The starting design is a 119-residue nanobody, modelled against a CPCC family cysteine-rich protein from Bacillales.

Target sequence: MQRTQCPCCKCLTLEERGNDDICIVCDWEDDGQDDSYADKVYGGPNGEYSLSQARENFKAHGTMYNKLEYKPSAKEEEIKSLLINTYKKLDFDKYI

Starting nanobody: EVQLVESGGGVVQPGGSLRLSCAASGSISFIYRPYWYRQAAGIERELIATINASGIAKYVDSVKGRFTISRDNSENTMYLQMNSLRAEDTGLYYCAADIVVNGIVTLYWGQGTLVTVSS

Folding the sequences together gives this model.
Amino acid sequence: MQRTQCPCCKCLTLEERGNDDICIVCDWEDDGQDDSYADKVYGGPNGEYSLSQARENFKAHGTMYNKLEYKPSAKEEEIKSLLINTYKKLDFDKYI
Amino acid sequence: EVQLVESGGGVVQPGGSLRLSCAASGSISFIYRPYWYRQAAGIERELIATINASGIAKYVDSVKGRFTISRDNSENTMYLQMNSLRAEDTGLYYCAADIVVNGIVTLYWGQGTLVTVSS
């Protein structure tokens, strides 16, 4: 089965879009949101985070959550980096 | 060899509580993300709870406010506290986890523990 990109982190972690899958890299639950409505907070499985907020948080500290909620240990950061490298390798060719 | 073993299942009346445990054994570097799934008769297995390494949990809507997932990294154990149980919560409960062994992340499954909610 071909994997698809998580709309938050762009890693190829989802089996299909819009199926409520939880991204193993950034924790975003894919309820089908995309760029068109990224600034809106829907209040569903992602709580009070809009996709835009989740994307900013991922760029800053590797998860959809703000820094007050996400306090990873050094071991967790190591594992996160491994996962990003693993799932971004399938998407790597698009950005070279 | 990594194994996940569930415990704590049983028979309970509606409105009651159960606490499920899942102990991981073997040469484990780190439990990255535990999950609890359940499967009722005739239904596909469904993810009901997960918690990330920083302690942030997600739940399916049907269990929010009643179930709490937690983990104890020092004991390589994860838990599911189930309160206000209903007949529709009856099913086989599985723990699963993304576990790091020697630099590789692999998904492991337990064998399941039965929860029956009946009067």

Every structure and every effect on binding described here comes from a computer prediction, not a measurement. Residues are numbered sequentially along each chain, without an antibody numbering scheme.

The nanobody straddles a target helix and a neighboring patch of strands and loops. On the helix, its F30, Y32, V100 and V105 cover the target's I79 and L83, while its A53 rests against E76. On the patch, the binder's Y32, R33 and D98 gather around I24, its L47 and K58 meet I22, and its R33 forms a salt bridge with D27. In CDR2, S54 and I56 lean on the target loop carrying Y65 and Y70. This design is the first incumbent, the best so far, on which new swaps are made.

The first design combines S29Y in CDR1 with D98H in CDR3, and the modelled interface improves. Serine only grazed the target's K75, whereas tyrosine lies against K75 and E78 and hydrogen-bonds to E78, with its backbone bonding to K75. Histidine keeps the contact with target I24 and removes a negative charge beside that nonpolar side chain. Either change could help, and both pass into the new incumbent.

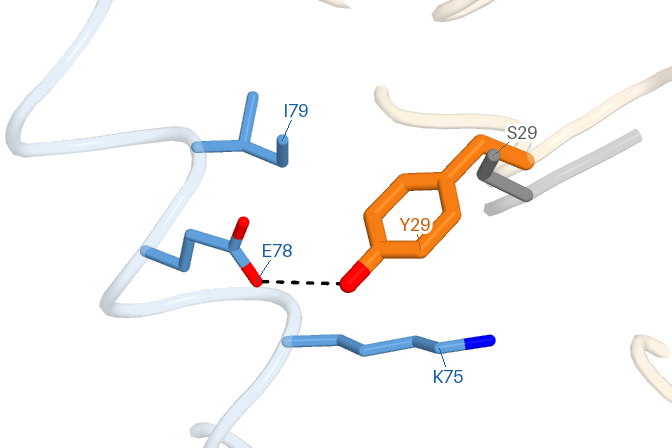
S29Y beside target K75, E78 and I79, with the old side chain in gray, the new one in orange and target residues in blue. In every panel, a dashed line is a polar contact in that particular model; the text counts only contacts that most of the models share.

Swapping S54Y and I56W in CDR2 leaves the modelled interface about level. Y54 gives up serine's hydrogen bond to the target's K71 backbone, makes one to the H61 backbone, and adds contacts with T63 and P72. W56 sits on target Y65 much as isoleucine did. Touching more of the target brings no clear predicted gain here, so the incumbent stays.

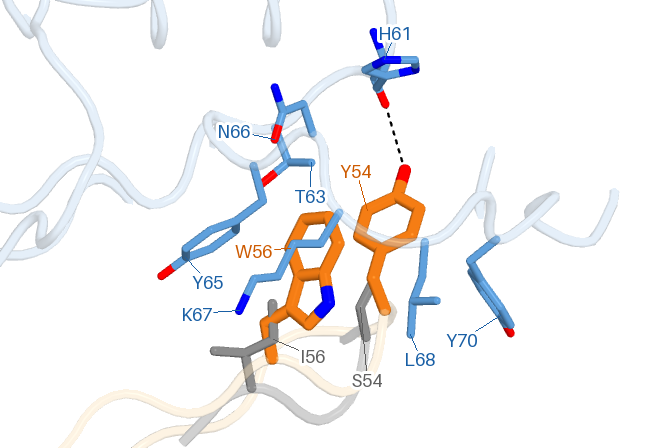
S54Y and I56W near target H61, T63, Y65 and Y70.

Y29G with R33F is disfavored by the calculation. Glycine gives up the hold on the target's K75 and E78. Phenylalanine settles against target I22 and I24 but cannot replace arginine's salt bridge to D27, and the binder's Y32 and K58 lose their own packing against those isoleucines. Both swaps plausibly contribute, and neither is kept.

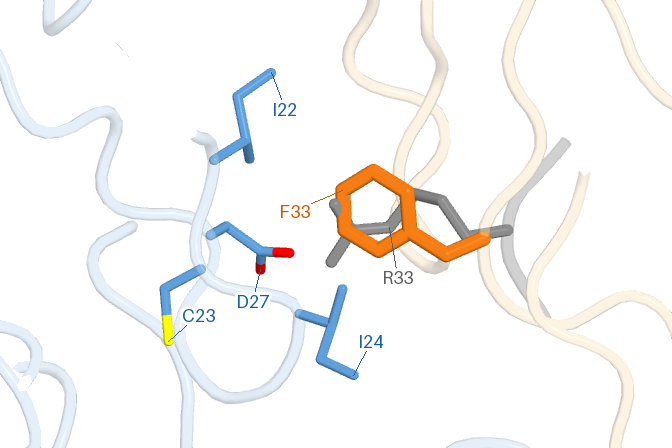
R33F among target I22, C23, I24 and D27.

With G103T and V105S in CDR3, the modelled interface deteriorates sharply. The nanobody can no longer be placed reliably, so only the old contacts offer clues. Its V105 covered the target's L83, and a small polar serine is probably a poor partner for leucine. G103 only brushed target L82, though a cost from threonine cannot be excluded.

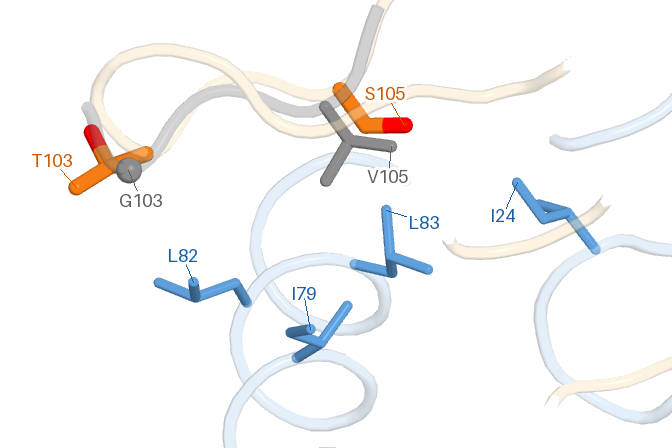
V105S and G103T with target I24, I79, L82 and L83.

The calculation is roughly indifferent to R33M plus G103V, and the incumbent remains. Methionine loses the salt bridge and only skims target I22, I24 and D27, while valine stays at the fringe of L82. The binder's Y32 also loses its bond to the I24 backbone. New contacts may compensate: binder F30 meets I79, T50 meets I22, and S54 hydrogen-bonds to E76. In this setting, the salt bridge appears dispensable.

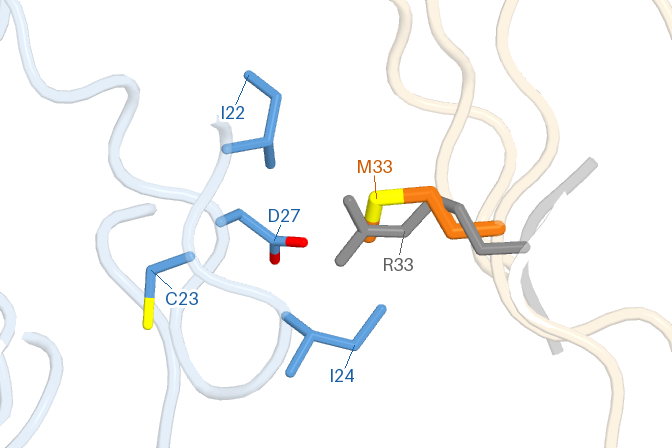
R33M facing target I22, C23, I24 and D27.

Y32G together with A53R is strongly disfavored, and no dependable binding geometry emerges. The binder's Y32 spanned target I24, I79 and L83; glycine removes those contacts and may loosen CDR1. Arginine puts a long side chain where alanine fitted against target E76. Opposite charges can attract, but there may be too little room to benefit.

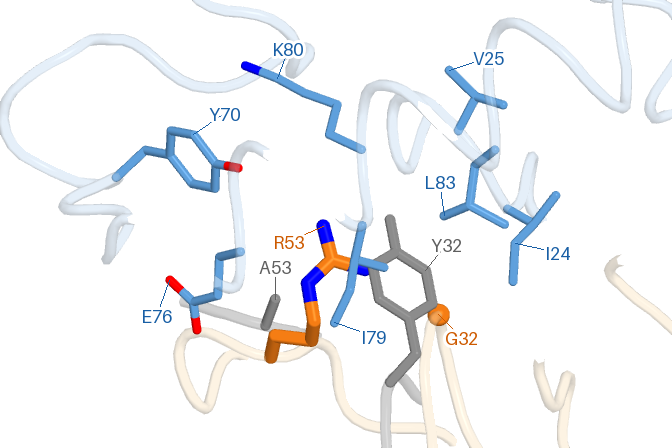
Y32G and A53R amid target I24, E76, I79 and L83.

When Y32G is paired with G103S, the modelled interface deteriorates, again without a trustworthy placement. Since G103 had little contact with the target, suspicion falls on glycine at binder position 32, which this design shares with the previous one. That remains an inference, because replacing G103 could also alter the shape of CDR3.

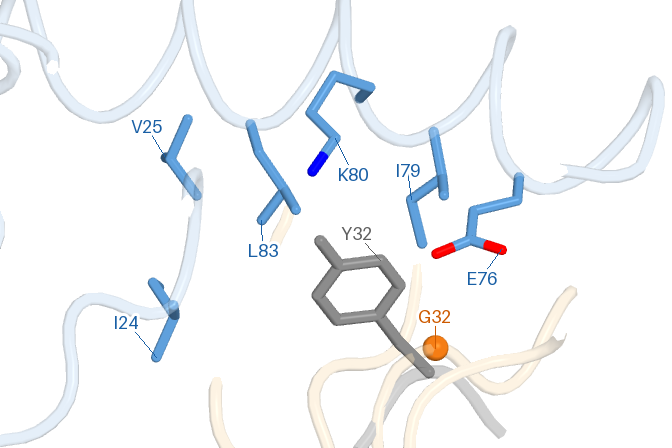
Y32G near target I24, I79, K80 and L83.

A design carrying F30K and G103Y fares far worse in the calculation, and its position on the target is uncertain. In the incumbent, F30 lies against the target's K75, so lysine would replace an aromatic contact with a potentially repulsive pair of positive charges. Tyrosine might separately crowd the space near target L82.

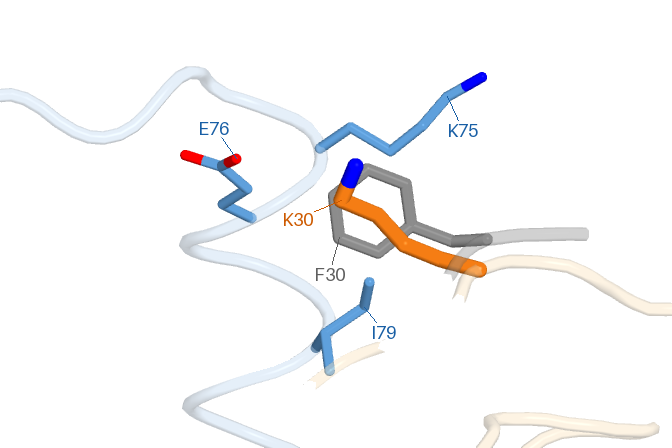
F30K next to target K75, E76 and I79.

Y29D and F30R make the modelled interface deteriorate, leaving no reliable new contacts to inspect. Both aromatic rings that lay against the target's K75 are gone. Aspartate would sit near target E78 and arginine near K75, so like-charge repulsion may add to the lost packing.

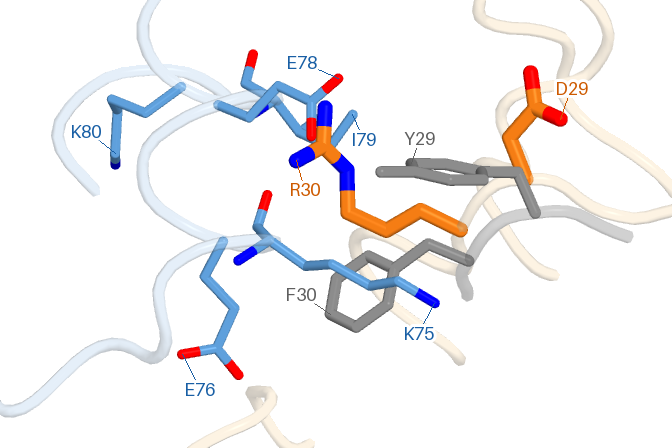
Y29D and F30R, laid onto the incumbent's pose, with target K75, E76, E78 and I79.

The pairing of R33T and I56T is heavily disfavored. The prediction settles on no convincing arrangement, but threonine cannot reproduce the salt bridge to target D27, and it offers target Y65 less nonpolar surface than isoleucine does. Since the methionine design tolerated losing that bridge, shorter reach at binder position 33 or the weakening of two sites at once may matter more.

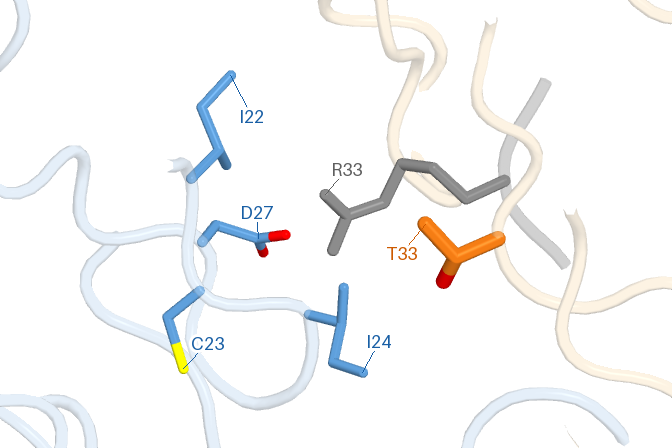
R33T alongside target I22, C23, I24 and D27.

After Y29F and K58R, the modelled interface is about as good as before. Phenylalanine lacks the hydroxyl that can bond to target E78, and it makes no lasting contact. Arginine preserves lysine's contacts with target I22 and the D27 backbone, and adds a salt bridge to the target's E29 and a hydrogen bond to Y65. A gain at one site may be masking a loss at the other. The incumbent is unchanged.

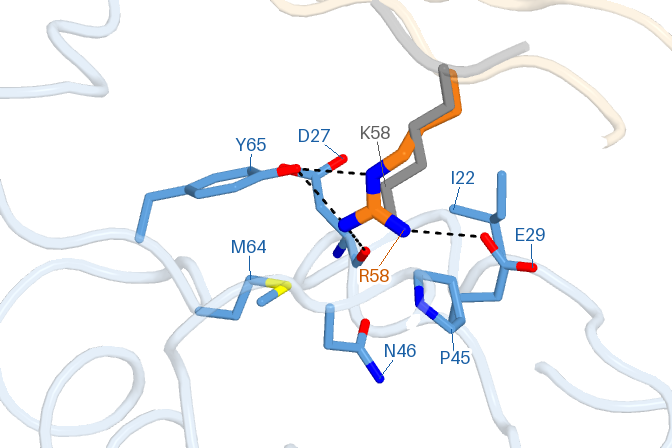
K58R with target I22, D27, E29 and Y65.

Combining Y29W with F30K causes a large deterioration of the modelled interface, and the binding orientation becomes unclear. Tryptophan may be unable to mimic tyrosine's bond to target E78, while lysine again brings positive charge toward K75. All three designs with a basic residue at binder position 30 have been disfavored, although each carries a second swap.

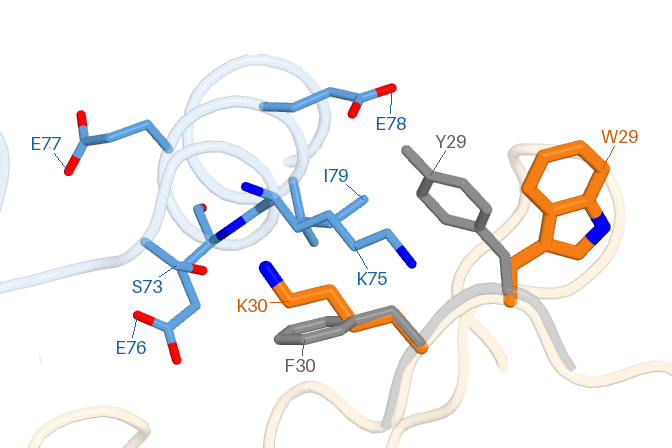
Y29W and F30K, superimposed on the incumbent's pose, beside target K75, E76, E78 and I79.

R33E with A53N is strongly disfavored by the calculation, which yields no credible complex. Charge reversal is a likely cause, since glutamate would face the target's acidic D27, formerly arginine's partner. Asparagine also adds bulk and polarity beside target E76, and the two effects cannot be separated.

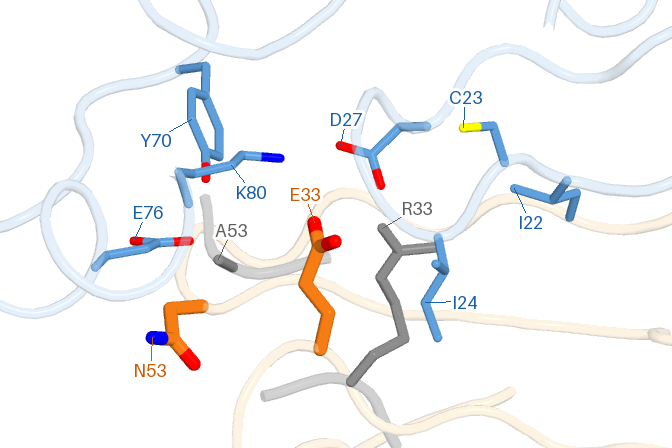
R33E and A53N with target I22, I24, D27 and E76.

At the same positions, R33I and A53I give a modelled interface that deteriorates. The binder's I53 still rests on target E76, but I33 hardly reaches I24 and D27. Binder S54 loses its bond to the K71 backbone, and K58 slips off I22. A new contact between binder F30 and target I79 apparently does not make up the difference.

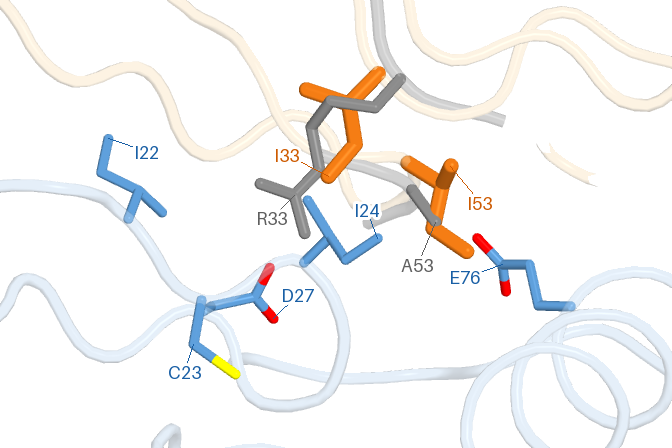
R33I and A53I near target I22, I24, D27 and E76.

For A53R plus I56N, the modelled interface deteriorates greatly, and the nanobody finds no well-defined seat. Asparagine is probably a weaker partner than isoleucine for the ring of target Y65. A53R has now appeared in two large setbacks, consistent with limited space beside target E76, though it is never tested alone.

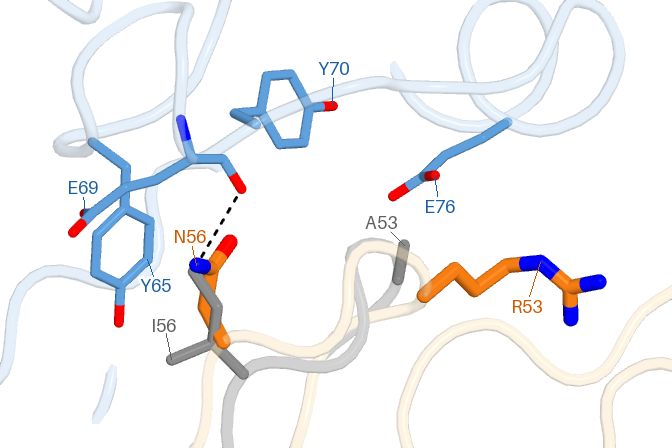
I56N and A53R beside target Y65, E69, Y70 and E76.

P34M combined with K58R is favored by the calculation. Arginine again reaches the target's E29 and Y65 while holding I22 and the D27 backbone, and here it also bonds to the P45 backbone. Its branched, positively charged tip suits this cluster of oxygen atoms. Elsewhere, binder Y32 gains contact with K80, and S54 switches its hydrogen bond from target K71 to E76. Neither proline nor methionine at position 34 steadily touches the target, so any contribution is presumably indirect, perhaps through loop shape. Both swaps join S29Y and D98H in the incumbent.

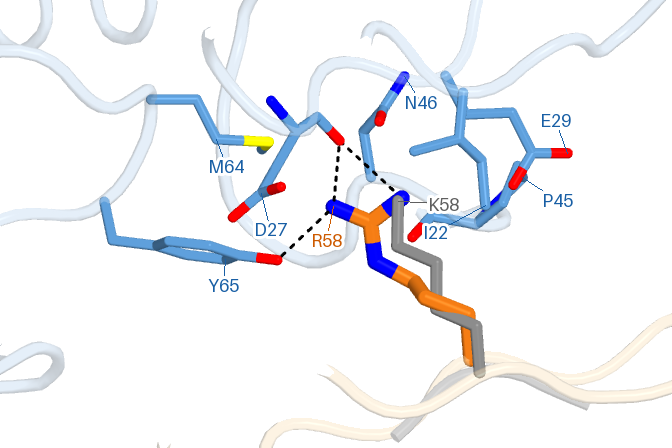
K58R among target I22, D27, E29, P45 and Y65.

With Y32S and N102D, the modelled interface improves, and both swaps are kept. The direct contacts do not explain this. Serine surrenders tyrosine's packing and hydrogen bonds and merely brushes target I24 and L83, while binder position 102 has no stable contact before or after. Around them, binder Y29 gains target I79, R33 gains I22, and N52 bonds to D27, although I56 loses Y70. A smaller residue at 32 may let its neighbors settle without the flexibility of glycine, but N102D could also be responsible.

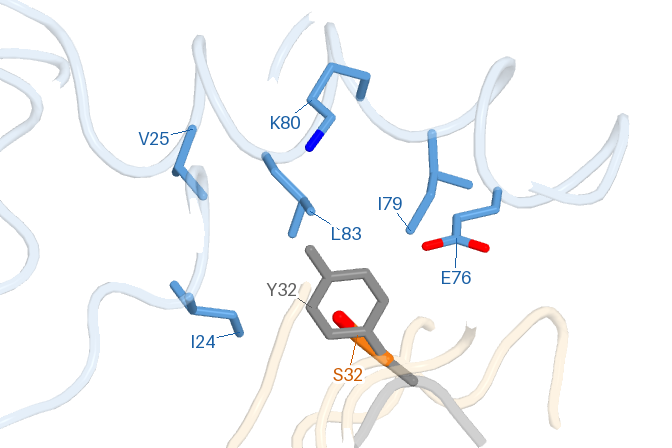
Y32S with target I24, I79, K80 and L83.

This design is the best overall, carrying S29Y, Y32S, P34M, K58R, D98H and N102D. The calculation favors it by a wide margin over the start, and its interface is predicted with moderate confidence.

Final nanobody: EVQLVESGGGVVQPGGSLRLSCAASGSIYFISRMYWYRQAAGIERELIATINASGIARYVDSVKGRFTISRDNSENTMYLQMNSLRAEDTGLYYCAAHIVVDGIVTLYWGQGTLVTVSS

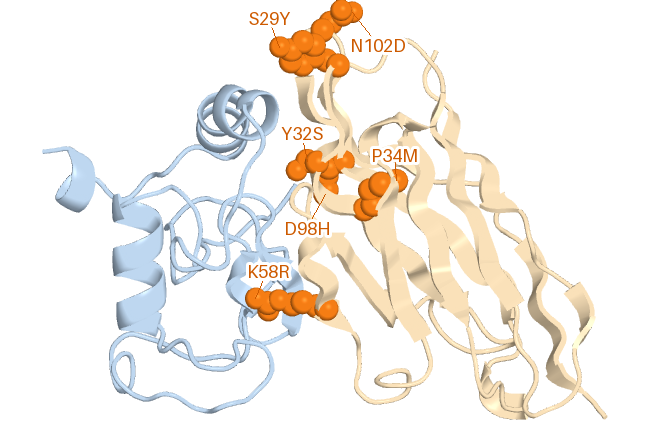
The whole final complex, with the target in pale blue, the binder in pale orange and side chains that differ from the start as orange spheres.

Against this target, the predictions favor a binder that covers the helix with aromatic and aliphatic side chains. Tyrosine at binder position 29 supplies both packing and a hydrogen bond to target E78, and phenylalanine at 30 lies across K75, E76 and I79. Valines at 100 and 105 cover the target's I79, L82 and L83. Small residues, alanine at 53 and serine at 54, suit the space beside target E76.

On the neighboring patch, they favor long, positively charged side chains: arginine at binder position 58 for the target's E29 and nearby backbone oxygens, and arginine at 33 for D27, although methionine is tolerated there in one pairing. The binder's N52 adds a bond to D27, its I56 covers Y65, and its H98 meets I24. Position 32 needs no large ring, despite its prominence at the start.

The predictions argue against positive charge at binder position 30, glycine at 29 or 32, acidic or short side chains at 33, arginine at 53, and small polar replacements at 56 or 105. Because every swap comes with a partner, these preferences are inferred from paired changes, and whether any of the designs really binds remains unknown.